Biochemist: The site on our target, an outer membrane lipoprotein-sorting protein from Betaproteobacteria, mixes hydrophobic strand residues with lysines, arginines and aspartates. How does a small helical binder cover the greasy parts while accommodating the charges?

Target (possibly one domain of the protein): MLNTLPSPPRRRFGARLAARLAGFASLAACAGALADELPLGEWIHEAEHILRGKTSAAVMSMKIKKASYEREYDLLVLTDDRSDSGKVLMRMLGPALWRGNATLKVGDRISFFDPRTSRITVMGSSMLGDNWMGSHFTNDDLMRETDLARHYRYELLASQPATDESGAAVTQYRIQLTPLPQAPVAWGKVVYRLNVAADRRVYPLKLEYFRRADDAQPARTLDYGDLRMLGERKVPARMTMTLTDQPGEFTRIEYRKLKFDSPFSADDFSERALR

Starting minibinder: MSDKEKLKEILKIEKKLLDNFSEELFDKLIEVVQKLSPELRSALIQIFYRMEMQDDKKTRKKYIEEAIKKVEKLLK

Structural biologist: Mainly through its third helix, flanked by the second helix and a loop. All the structures and binding changes here are computed predictions, not observations.

Biochemist: What does the first round's mutation, Ser42Gln in the binder's third helix, do?

Structural biologist: It is predicted to be deleterious. Ser42 nestles against the target's Arg272 and Ala273, whereas the glutamine variant cannot be placed reliably. The space may suit only a small side chain. The starting sequence remains the working design.

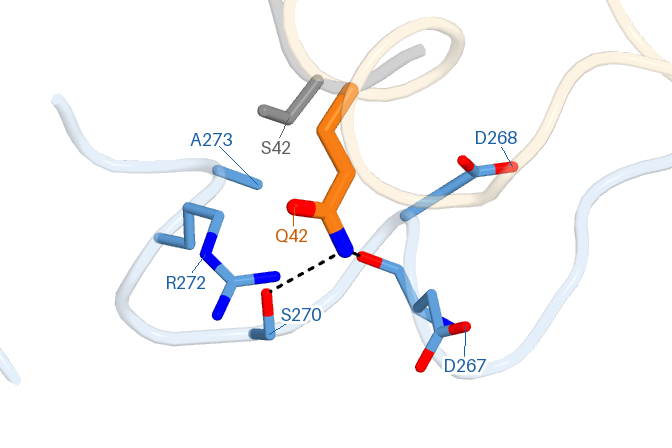
Ser42Gln near the target's Asp268, Arg272 and Ala273, with the old side chain gray, the new one orange and target residues blue. Here and below, any dashes link polar atoms that lie close in one sampled model; some don't hold up in repeat predictions, and the text doesn't count them.

Biochemist: And Asp55Ser, in the loop after that helix?

Structural biologist: The prediction is deleterious, so Asp55 stays. It forms a salt bridge with the target's Lys257, which neutral serine cannot do. That may explain the result, though the variant's binding mode is uncertain.

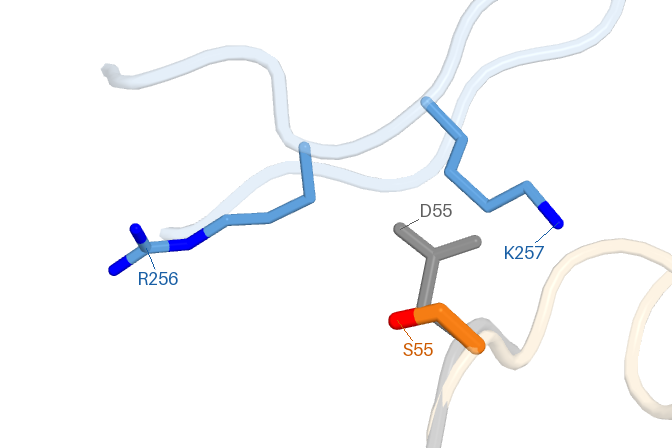
Asp55Ser with the target's Arg256 and Lys257.

Biochemist: What about Gln34Thr in the second helix, with Pro38Gly in the third?

Structural biologist: Together they are predicted to be beneficial, and both enter the working design. Threonine keeps glutamine's contact with the target's Pro263. Pro38 rested against the target's Asp267, while glycine only grazes Asp267 and Arg272. The contacts offer no clear explanation, and neither mutation can be credited alone.

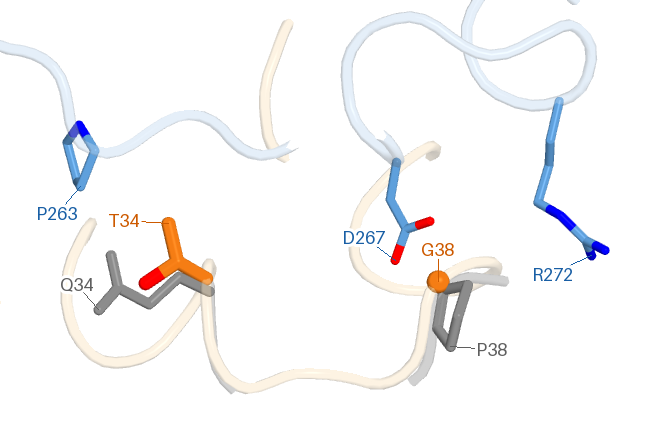
Gln34Thr and Pro38Gly with the target's Pro263, Asp267 and Arg272.

Biochemist: Ile45Phe with Gln46Glu, midway along the third helix?

Structural biologist: That pair is predicted to be strongly deleterious and is dropped. Ile45 lies against the target's Asp268. Gln46 touches the target's Leu76 and Leu89 and hydrogen-bonds to Arg91 and the Ala273 backbone. No dependable arrangement emerges for the variant. The ring could crowd the site, or glutamate could bury a charge while giving up a hydrogen-bond donor.

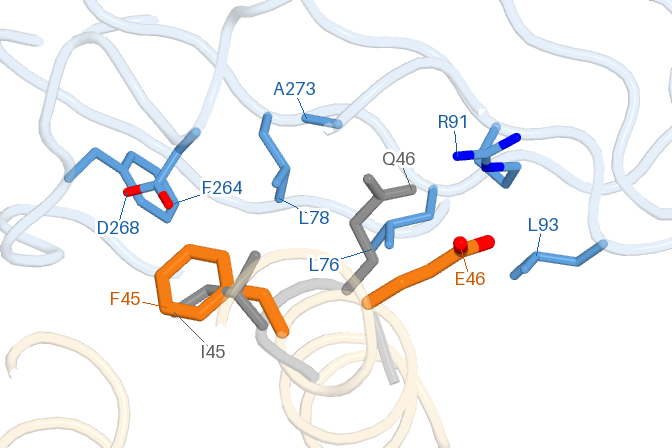
Ile45Phe and Gln46Glu, overlaid on the earlier pose, with target residues including Leu76, Arg91, Asp268 and Ala273.

Biochemist: How does Arg41Trp fare, earlier in that helix?

Structural biologist: It is predicted to be highly deleterious, and we keep arginine. Arg41 forms a salt bridge with the target's Asp268 and hydrogen-bonds to Ser265 and the Pro263 backbone. Tryptophan lacks the charge and the spread of donors, which probably explains why the complex becomes ill-defined.

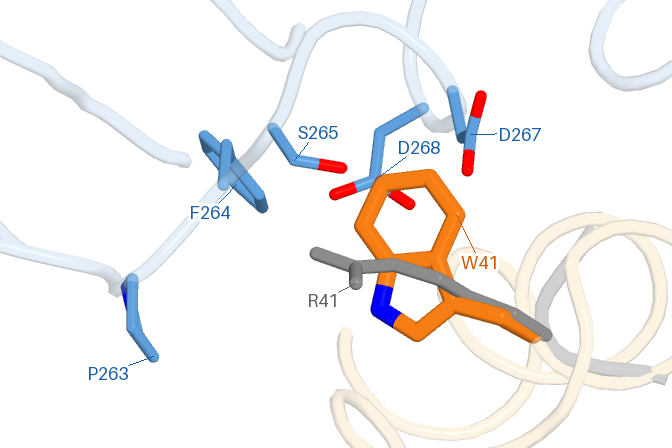
Arg41Trp, overlaid on the earlier pose, near the target's Pro263, Ser265 and Asp268.

Biochemist: And Glu23Trp, on the second helix?

Structural biologist: Also strongly deleterious in the prediction, so it is set aside. Glu23 pairs with the target's Lys259 in the working design, while the variant has no trustworthy placement. A bulky neutral ring may fit poorly at this charged edge.

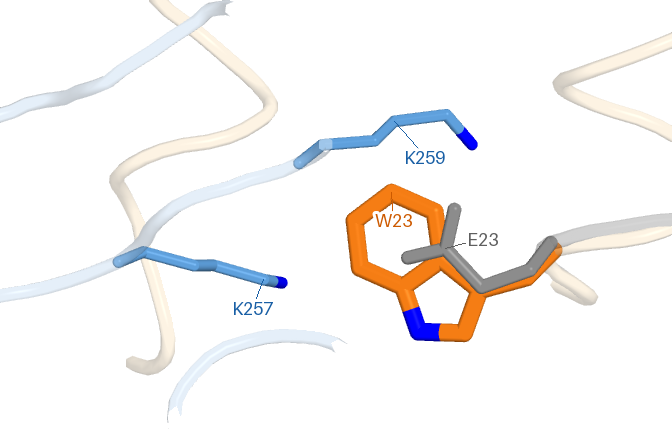
Glu23Trp, overlaid on the earlier pose, with the target's Lys257 and Lys259.

Biochemist: What comes of Gln54Ala, in the loop?

Structural biologist: It is predicted to be strongly beneficial and joins the working design. Gln54 only brushed the target's Lys257, whereas Ala54 hydrogen-bonds to it through the backbone. The binder's Asp55 gains a salt bridge with the target's Arg256, while its Glu52 loses links to Lys257 and Lys259. Trimming the side chain may let the loop settle more favorably.

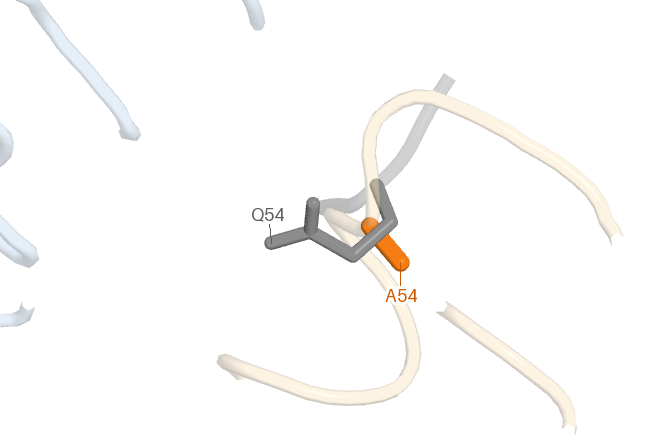
Gln54Ala, with no target residue close enough to be drawn.

Biochemist: Back in the third helix, Ile45Leu?

Structural biologist: Conservative as it looks, it is predicted to be severely deleterious, and isoleucine stays. Leucine still touches the target's Asp268, but the binder's Ser42 gains a hydrogen bond to Asp268 and loses contact with Arg272. Different branching may disturb the local fit, though these small changes hardly explain so large a penalty.

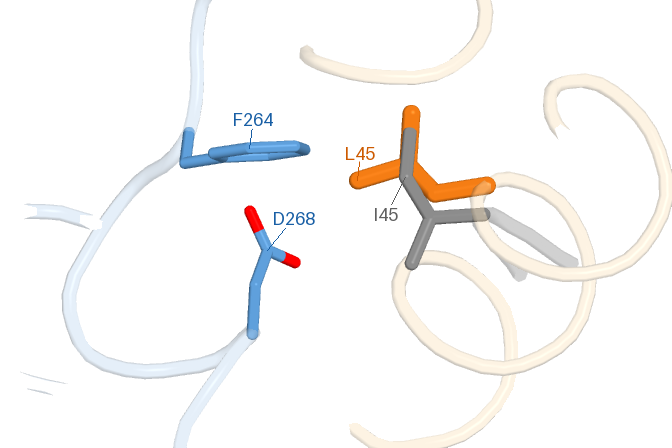
Ile45Leu with the target's Phe264 and Asp268.

Biochemist: Next, Met53Ile at that helix's end, with Asp55Trp?

Structural biologist: The combination is predicted to be deleterious and is not kept. Met53 lies across the target's Ala57, Ala58, Val59, Lys257 and Lys259. In the variant the binder shifts, and Ile53 meets Asp74 and Leu93 instead, with a backbone hydrogen bond to Arg256. Trp55 loses aspartate's salt bridge and finds no lasting partner, while the binder's Ile30 and Arg41 lose contacts with the target's Pro263. Either mutation could drive the shift.

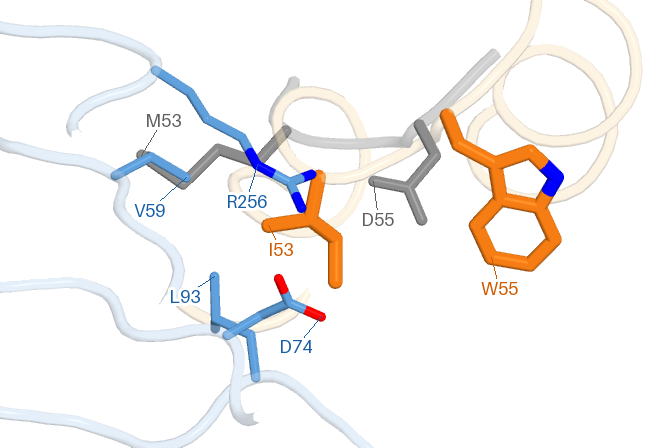
Met53Ile and Asp55Trp, with the old binder overlaid on the new pose, near the target's Val59, Asp74, Leu93 and Arg256.

Biochemist: What about Thr34Trp together with Glu39Trp?

Structural biologist: A strongly deleterious effect is predicted, so neither is carried forward. Thr34 touches the target's Pro263, and Glu39, early in the third helix, lies along the target's Arg272. The variant's position is unresolved. Either ring might be too large, and removing the acid beside an arginine could also matter.

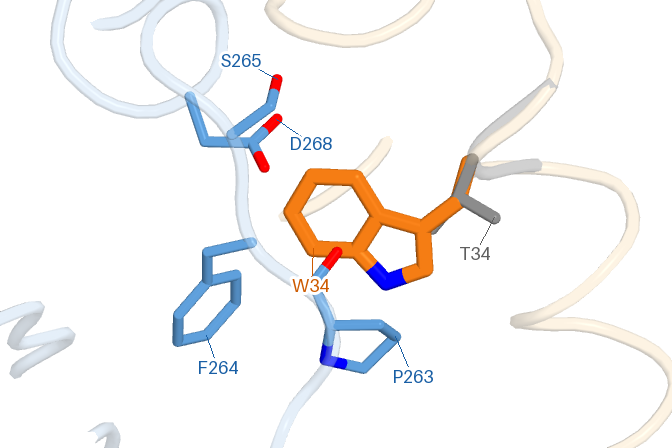
Thr34Trp, overlaid on the earlier pose, near the target's Pro263, Phe264, Ser265 and Asp268.

Biochemist: And Arg50Ala, late in the third helix?

Structural biologist: That is predicted to be neutral, and the working design is unchanged. Alanine still touches the target's Leu93, suggesting that arginine's charged tip adds little. Elsewhere, the binder's Glu52 replaces Glu23 as a partner of the target's Lys259, and its Ser42 loses a hydrogen bond to the Asp267 backbone.

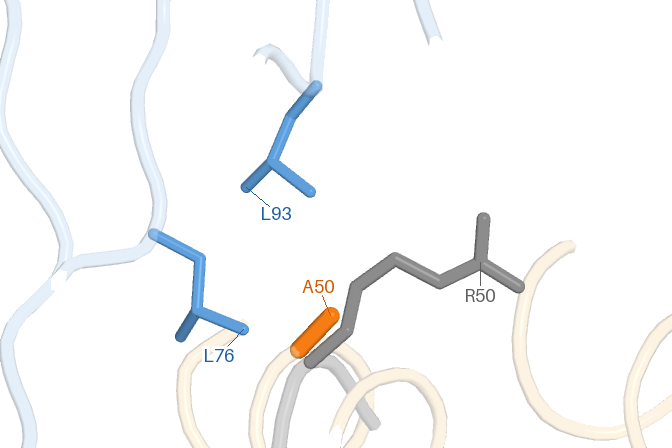
Arg50Ala with the target's Leu76 and Leu93.

Biochemist: Then Glu39Asp with Arg50Phe?

Structural biologist: They are predicted to be markedly deleterious together, and both are dropped. Asp39 keeps the contact with the target's Arg272 and adds a salt bridge, while Phe50 reaches beyond Leu93 to Leu76 and Arg91. However, the binder's Tyr49 trades contact with the target's Ser262 for Leu76, and its Met53 leaves Ala58 and Lys259. The new contacts may come at the expense of better ones, though we cannot say which mutation is responsible.

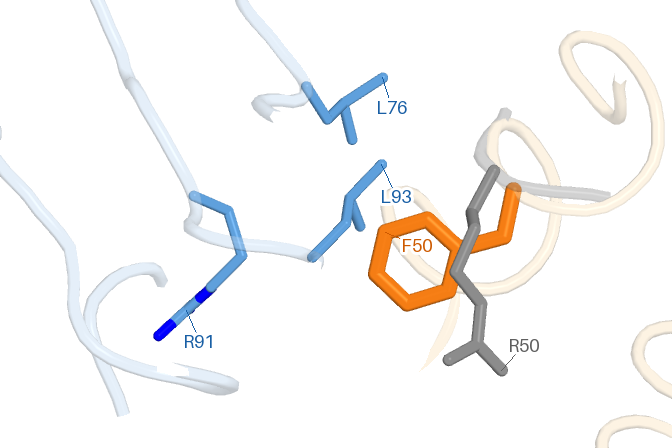
Arg50Phe with the target's Leu76, Arg91 and Leu93.

Biochemist: How about Gln46Arg alone?

Structural biologist: It is predicted to be strongly deleterious, so glutamine remains. Its neutral amide hydrogen-bonds to the target's Arg91 and Ala273 backbone, right beside Leu76 and Leu89. The variant yields no reliable geometry, but a longer, positive side chain would plausibly crowd this spot and repel Arg91.

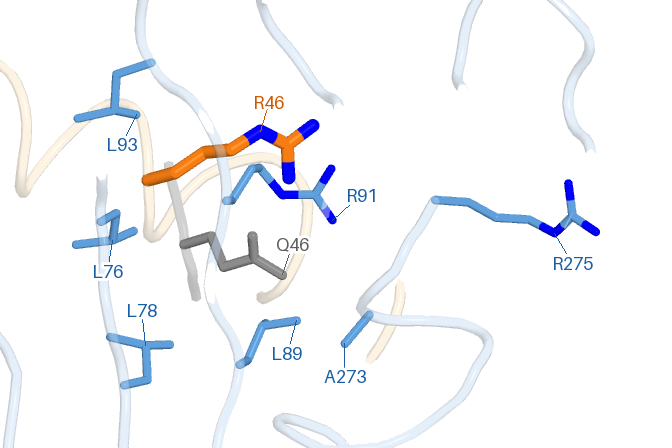
Gln46Arg with target residues including Leu76, Leu89, Arg91 and Ala273.

Biochemist: And Met53Leu?

Structural biologist: This is predicted to be beneficial, and the working design adopts it. Leucine retains methionine's contacts with the target's Ala57, Ala58, Val59 and Lys257, but not Lys259, which regains its salt bridge with the binder's Glu52. The binder's Ala54 loses its hydrogen bond to Lys257, and its Arg60 no longer sits near that like charge. A more compact hydrophobic fit and less repulsion may both contribute.

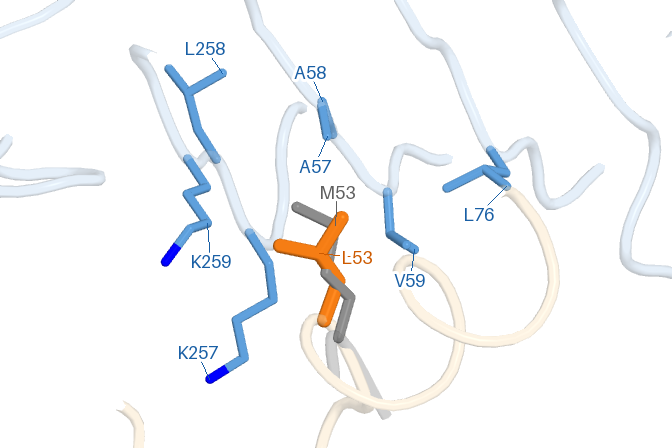
Met53Leu with target residues including Ala57, Ala58, Val59, Lys257 and Lys259.

Biochemist: What does Arg41Leu do?

Structural biologist: The predicted effect is strongly deleterious, and Arg41 is retained. Leucine can replace neither the salt bridge to the target's Asp268 nor the hydrogen bonds to Ser265 and Pro263, and the binder's placement becomes uncertain. With tryptophan also disfavored, the polar network seems to be what matters.

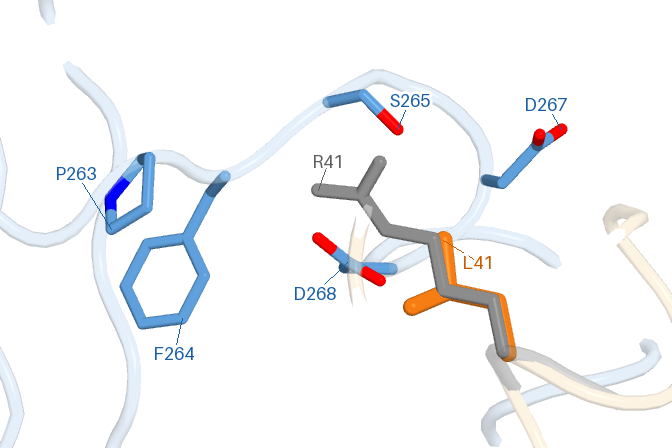
Arg41Leu, overlaid on the earlier pose, near the target's Pro263, Ser265 and Asp268.

Biochemist: Which design is best overall?

Structural biologist: The one carrying Gln34Thr, Pro38Gly, Met53Leu and Gln54Ala. It is predicted to bind far better than the start, with a confidently modelled interface.

Final minibinder: MSDKEKLKEILKIEKKLLDNFSEELFDKLIEVVTKLSGELRSALIQIFYRMELADDKKTRKKYIEEAIKKVEKLLK

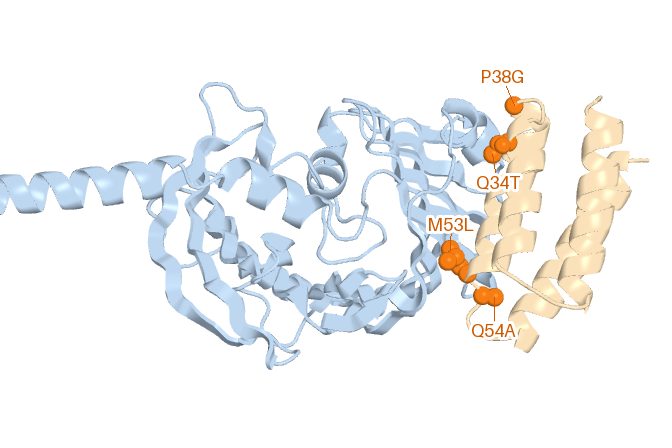
The final complex, with the target pale blue, the binder pale orange and the side chains that differ from the start as orange spheres.

Biochemist: So what does this target want from a binder?

Structural biologist: The predictions favor a closely fitted third helix: Arg41 for the polar network around the target's Asp268, a small residue at 42, isoleucine at 45, neutral Gln46 beside the target's Arg91, and Leu53 over the hydrophobic strand. The binder's Tyr49 also lies against the target's Ala57 and Phe264 and hydrogen-bonds to Ser262, though it was never varied.

Around that core, they favor a small Ala54 and acidic residues facing the target's Lys259 and Arg256, as Glu23, Asp27, Glu52 and Asp55 do. Thr34 and Gly38 are supported only as a pair, and position 50 tolerates alanine. They argue against hydrophobic replacements for Arg41, a positive charge at 46, and added bulk: every variant introducing an aromatic ring is predicted to bind worse, although several carried another mutation too.